Researcher: The target is a bacterial DUF721 domain-containing protein.

Target sequence: MIPAQQCADFALSELLKQQPLSEGKVQFAWVTSVGSAIARATSVSLRSDGTLLVRAVDEHWRLETIRCEPTIRKRLRQLLGTTVVKVIDVTR

Starting minibinder sequence: MSELLKQVIEIAEEIGKAYENGEKIEDKLAKLVEILTKEFGTKEVKEKIKEYKEIYIKSFKKIKPTRNDIRFLVLGIGYNVIKDLENQ

This is the structural model for those sequences.
């Protein structure tokens, strides 16, 4: 599906690789990976051990985020590389 | 599309630098809106900018963002506006 390439083209990917990890980079990657609906209903933080902590506003959005996790993980790998996010932990 | 994204990346860099230096960013923000509205409709762009601005600002409410954080905030708004409107 063509929209699956929306996370990055080569130029964006190279820029992201060159920039240091930061709260802003994590927030960018999350919003871009999940889209506005899930992004509006969640907040994220990345722990130093590679755990991306996702807090959803209610159970509906927690389950929706979990359902989308394989796609979200793929997109996060495209934006941040394969060594940054190791675990995605979705809670309320 | 590749050229519009390059412009958004450049503007985000400029805003991050200006923010770090305590300089005005309003002209650069206006330039971002201008290039997006040239490619897409003004109403659609403003609605999407508002949507993504609200999402990102919530994330930064309780921290003091760095230059790089501001760069990614602006990039996130611009990139996701392009992504959403490109698919209409």
């Amino acid at each position: 599906m063509i929209p699956a390439q929306q996370c990055a083209d080569f130029a964006l990917s190279e820029l992201l690789k060159q920039q240091p990890l930061s709260e802003g980079k994590v927030q960018f990657a999350w919003v871009t990976s999940v889209g506005s609906a899930i992004a509006r209903a969640t907040s994220v933080s990345l722990r130093s051990d590679g755990t991306l902590l996702v807090r959803a506003v209610d159970e509906h959005w927690r389950l929706e985020t979990i359902r989308c996790e394989p796609t979200i993980r793929k997109r996060l790998r495209q934006l941040l590389g394969t060594t940054v996010v190791k675990v995605i932990d979705v809670t309320r | 599309m590749s050229e519009l994204l390059k412009q958004v990346i450049e503007i985000a860099e400029e805003i991050g630098k200006a923010y770090e230096n305590g300089e005005k960013i309003e002209d650069k923000l206006a330039k971002l809106v201008e290039i997006l509205t040239k490619e897409f409709g003004t109403k659609e762009v403003k609605e999407k900018i508002k949507e993504y601005k609200e999402i990102y600002i919530k994330s930064f409410k309780k921290i003091k963002p760095t230059r790089n954080d501001i760069r990614f905030l602006v990039l996130g708004i611009g990139y996701n506006v392009i992504k959403d409107l490109e698919n209409q």

Modeller: Every structure, gain, loss and neutral effect here is computed rather than measured.

Researcher: Rate the binder change F72L/N80R as positive, negative or null for affinity.

Modeller: Strongly negative, by prediction. On helix 4, F72 lies against target L16, Q19, G24, K25 and F28; the smaller leucine loses Q19 and G24. R80 hydrogen-bonds to target T32's backbone but approaches the like-charged target R75. Lost packing and repulsion may both contribute.

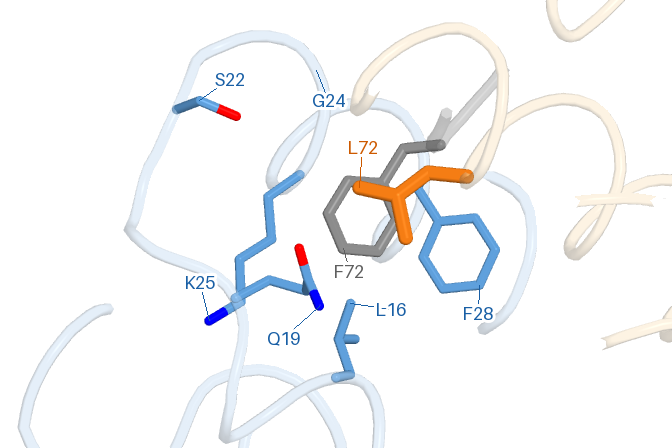
F72L near target L16, G24 and F28, with the old side chain gray, the new orange and target residues blue. The close-ups each come from a single predicted structure, whose polar contacts are dashed; the text follows the consensus of the predictions, so the two can differ.

Researcher: Does Y79F/N80L retain less affinity than the parent sequence?

Modeller: Yes, it is predicted to retain far less. Binder Y79 normally rests on target L12, F28 and T32, while N80 hydrogen-bonds to that threonine. Removing their polar groups may matter, but the variant cannot be placed reliably.

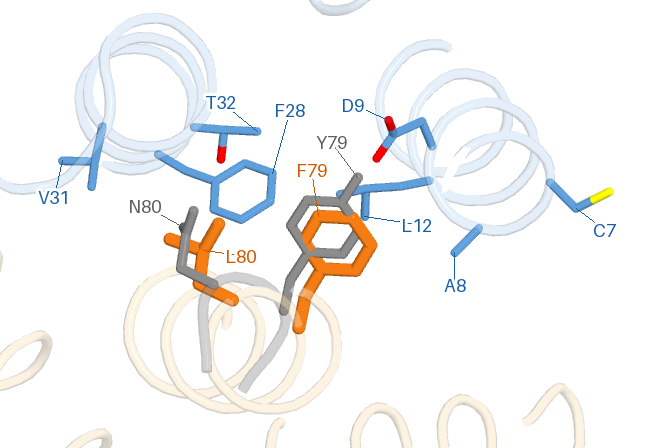
Y79F/N80L with target L12, F28 and T32.

Researcher: Could you say whether F72L/N80Q is favourable for binding?

Modeller: It is modelled as highly unfavourable. L72 keeps only target G24 and K25, and the longer Q80 touches target V31 instead of bonding to T32. Either loss could be responsible.

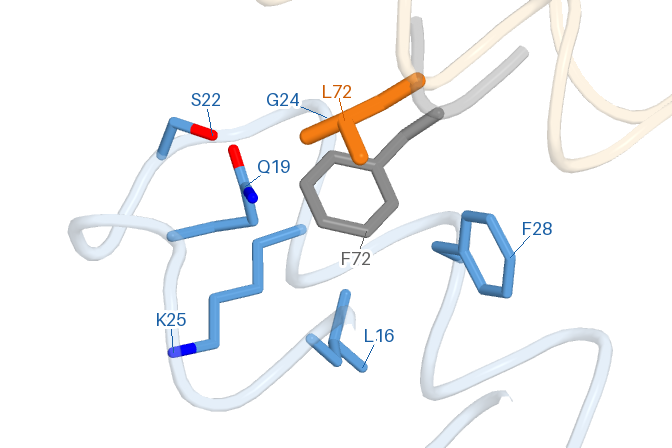
F72L with target G24, K25 and F28.

Researcher: Is I55T/F72P positive, negative or null for affinity?

Modeller: Negative, by prediction. On helix 3, I55 covers target S36, A39 and R40, whereas threonine reaches only A39. P72 loses target L16, Q19 and F28, and proline may also distort its helix.

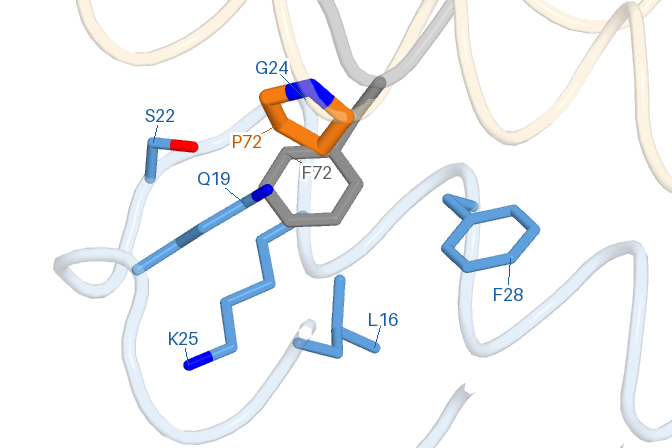
F72P with target L16, Q19 and F28.

Researcher: Does F72L/L75S/G76M hold less affinity than the parent sequence?

Modeller: Yes, far less is expected. Binder F72 and L75 normally meet target F28, which G76 just grazes. Shrinking the first two while enlarging the glycine could spoil that fit, though no dependable structure shows the new contacts.

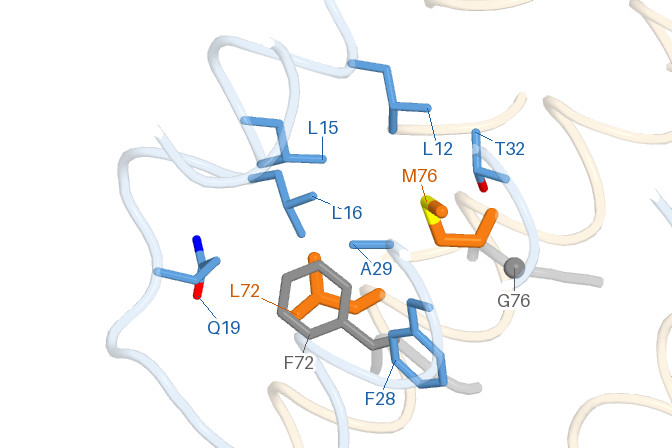
F72L/G76M with target L12, L16 and F28.

Researcher: Is F60W/L75A a favourable change for binding?

Modeller: No, the prediction is unfavourable. On helix 3, F60 sits against target G24, but the bulkier tryptophan only brushes Q27. A75 loses leucine's contact with target F28. Poorer packing at either position is plausible.

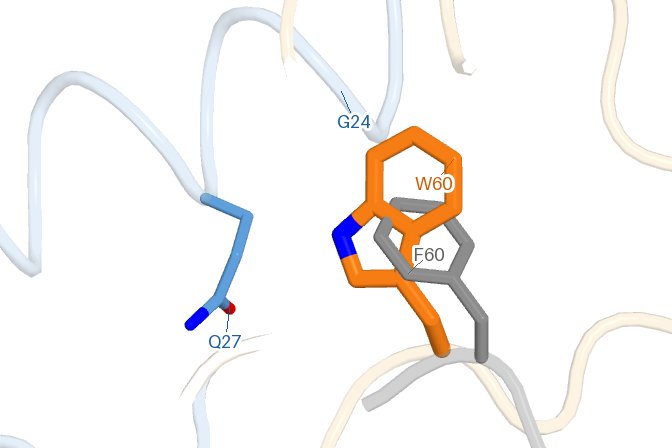
F60W with target G24 and Q27.

Researcher: How would you rate I57D/S59A for affinity?

Modeller: Positive, by prediction, so it becomes the parent sequence. On helix 3, A59 stays against target Q27 without serine's hydrogen bond, and neither residue at 57 steadily touches the target. The contacts don't explain the gain; alanine may stabilise the helix.

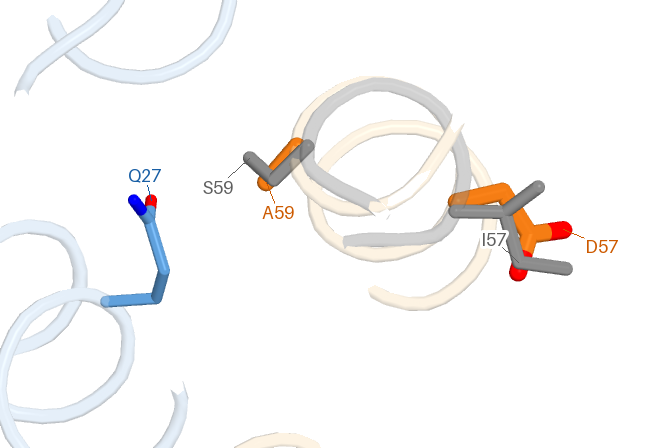
I57D/S59A with target Q27.

Researcher: Does T37V/I49A/Y56F retain less affinity than that parent sequence?

Modeller: No, it is predicted to hold more, and these changes carry forward. On helix 3, F56 meets target Q27, F28 and V31 just as tyrosine does, suggesting the hydroxyl is dispensable on this largely nonpolar patch. Binder positions 37 and 49 make no lasting target contact, and no single change can be credited.

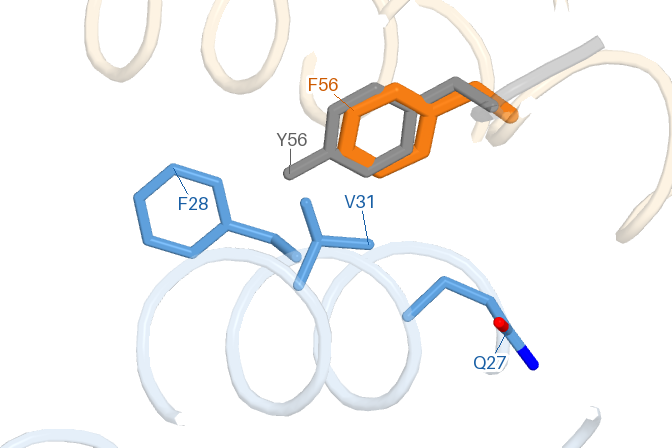
Y56F with target Q27, F28 and V31.

Researcher: Would L5M/F72I/Y79F be favourable for binding?

Modeller: No, it is computed to be very unfavourable. I72 loses target L16, and F79 trades target F28 for A8, while binder L75 also leaves F28. Position 5, on helix 1, has no steady contact either way. Thinner coverage of the hydrophobic patch is a likely cause.

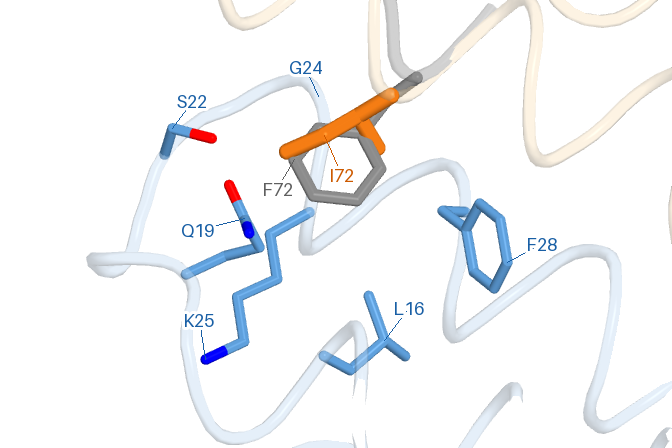
F72I with target L16, K25 and F28.

Researcher: Rate R71F/K83R as positive, negative or null for affinity.

Modeller: Positive, by prediction, and both helix 4 changes join the parent sequence. K83 has no steady partner in the preceding design, whereas arginine's broad tip can reach further: R83 meets target P3 and hydrogen-bonds to T32's backbone. F71 gives up arginine's bond to target Q19 and only skims L15, but binder N68 picks up Q19. Either change could supply the gain.

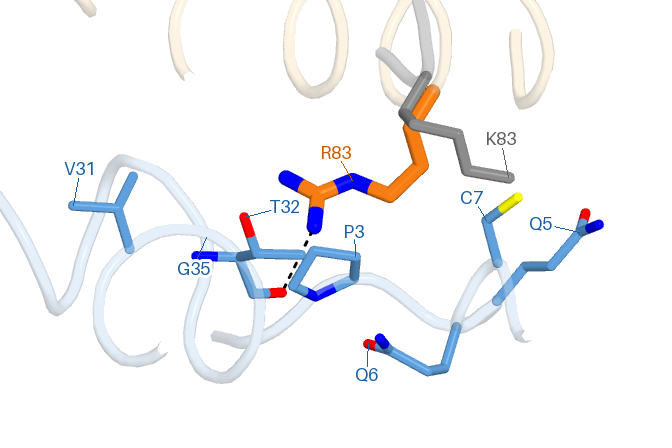
K83R with target P3 and T32.

Researcher: Does F56M/D69N retain less affinity than the updated parent sequence?

Modeller: No, predicted affinity is about the same, so it is not adopted. M56 keeps target V31 but loses Q27 and F28. On helix 4, N69 preserves aspartate's hydrogen bond to target G24's backbone, suggesting the charge is unnecessary.

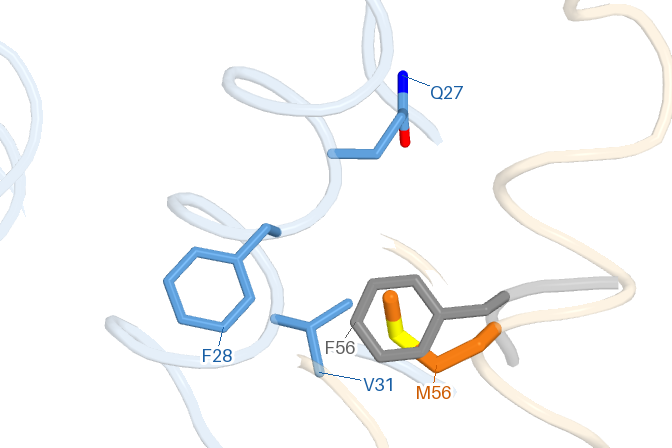
F56M with target Q27, F28 and V31.

Researcher: Could you say whether E51S/R83Y favours binding?

Modeller: It is modelled as neutral and is not kept. On helix 3, S51 loses target S36 and replaces a salt bridge to target R40 with a hydrogen bond. Y83 exchanges target P3 and T32 for Q5. The new contacts may offset the losses.

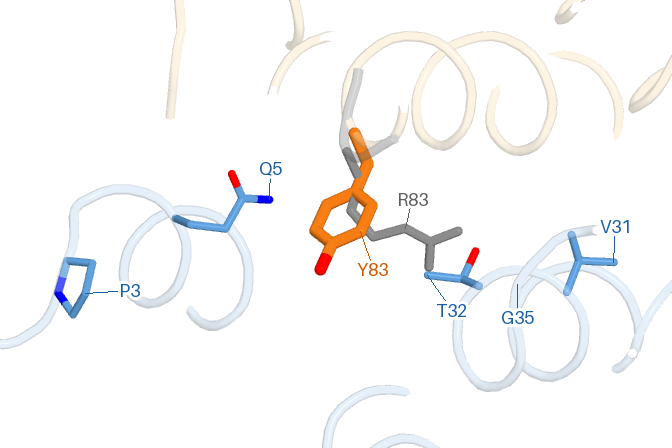
R83Y with target P3, Q5 and T32.

Researcher: Is E51L/D69Y positive, negative or null for affinity?

Modeller: The prediction is strongly negative. L51 touches target S36 and R40, but its side chain cannot hydrogen-bond or pair charges with them. Y69 loses target G24. Missing polarity at 51 or excess bulk at 69 could explain it.

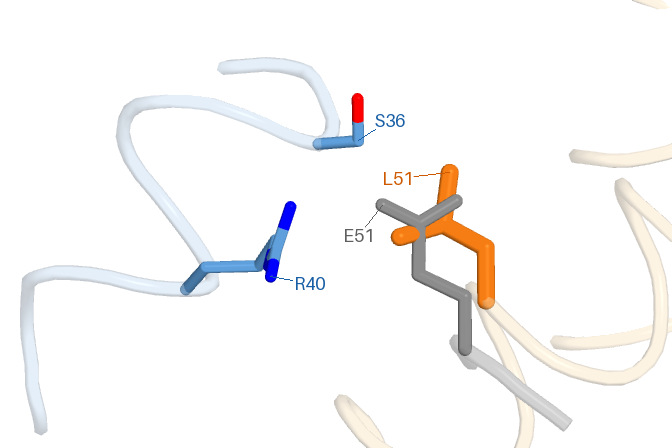
E51L with target S36 and R40.

Researcher: Does I63L/D69E hold less affinity than the parent sequence?

Modeller: No, about the same is expected, and the parent sequence stands. Loop residue L63 loses target E23, while E69 gives up the target G24 bond and nears E23's negative charge. New helix 1 contacts with target D9, A11 and L12 may compensate.

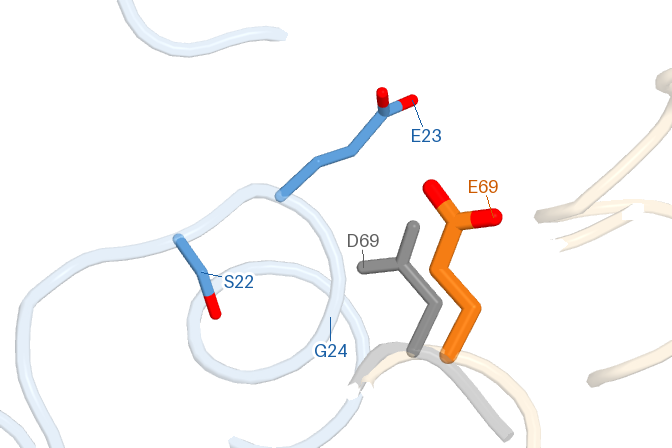
D69E with target E23 and G24.

Researcher: Is I9V/N87R favourable for binding?

Modeller: It is predicted to be neither favourable nor harmful, and is left out. On helix 1, the shorter valine still reaches target L15. N87 only grazes target Q5, so arginine probably forfeits little by making no steady contact.

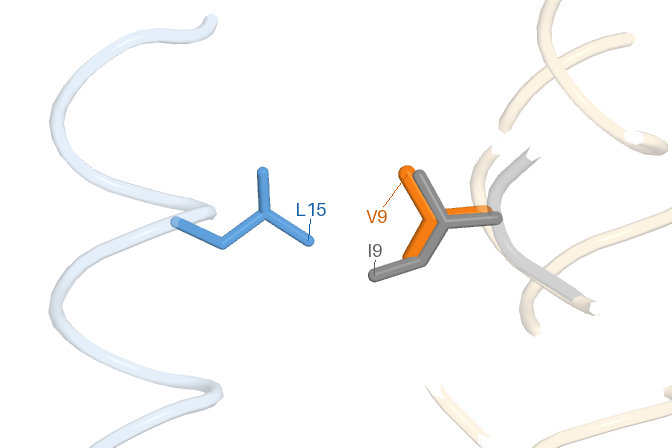
I9V with target L15.

Researcher: How would you rate F72P/D84A for affinity?

Modeller: Negative, by prediction. P72 keeps target G24 and K25 but loses L16, Q19 and F28. A84, further along helix 4, loses only a glancing contact with target S36. Proline seems the likelier cause, though it is not tried alone.

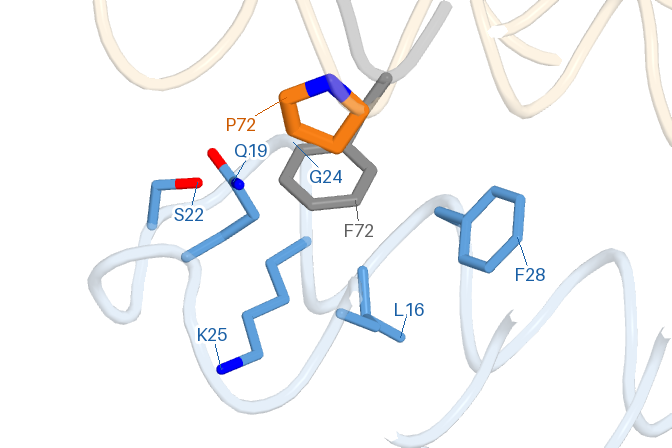
F72P with target G24, K25 and F28.

Researcher: Does F56S/D84V retain less affinity than the parent sequence?

Modeller: Yes, its computed affinity is lower. Small, polar S56 loses target Q27, F28 and V31, and V84 makes no lasting contact. Since the neutral methionine variant keeps target V31, position 56 probably needs some hydrophobic bulk.

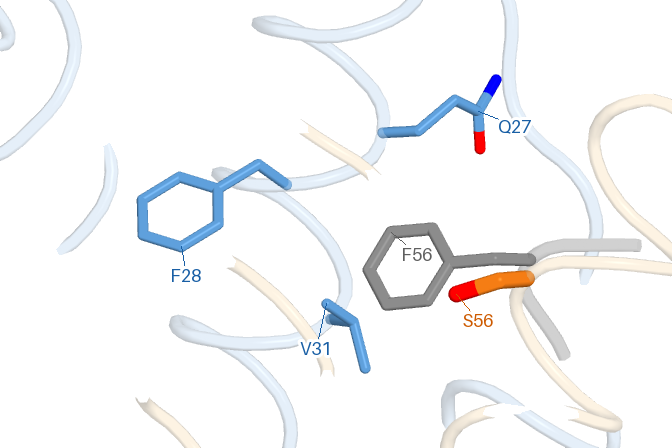
F56S with target Q27, F28 and V31.

Researcher: Which design is best overall?

Modeller: The one carrying T37V/I49A/Y56F/I57D/S59A/R71F/K83R. It is predicted to bind far better than the start, with a confidently modelled interface.

Final sequence: MSELLKQVIEIAEEIGKAYENGEKIEDKLAKLVEILVKEFGTKEVKEKAKEYKEIFDKAFKKIKPTRNDIFFLVLGIGYNVIRDLENQ

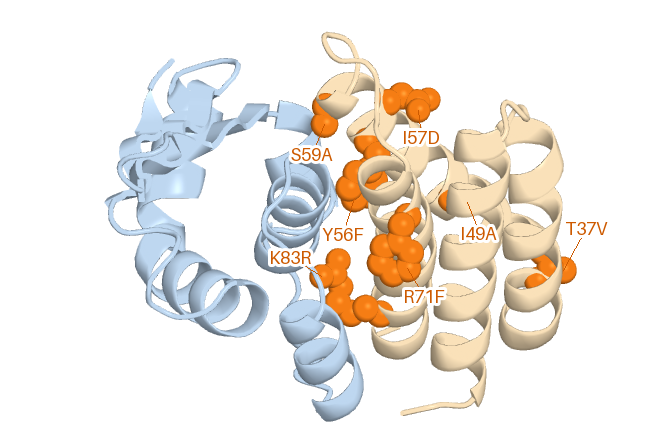
The final complex, with the target pale blue, the binder pale orange and side chains differing from the start as orange spheres.

Researcher: What does this target want from a binder?

Modeller: The predictions favour an interface carried by binder helices 3 and 4, although grouped changes make each position's preference an inference. On helix 4, they favour phenylalanine at 72, leucine at 75 and tyrosine at 79, together covering target L12, L16 and F28. Alongside, asparagine at 80 and arginine at 83 hydrogen-bond to target T32, though a variant with tyrosine at 83 fares similarly.

On helix 3, they favour a polar residue at 51 and isoleucine at 55 facing target R40, a sizeable hydrophobic side chain at 56 against target V31, and alanine at 59 with phenylalanine at 60 beside target Q27.

They argue against replacing F72, since every variant doing so fares worse. They also disfavour designs that shrink L75, replace N80, put serine at 56, or pair leucine at 51 with tyrosine at 69.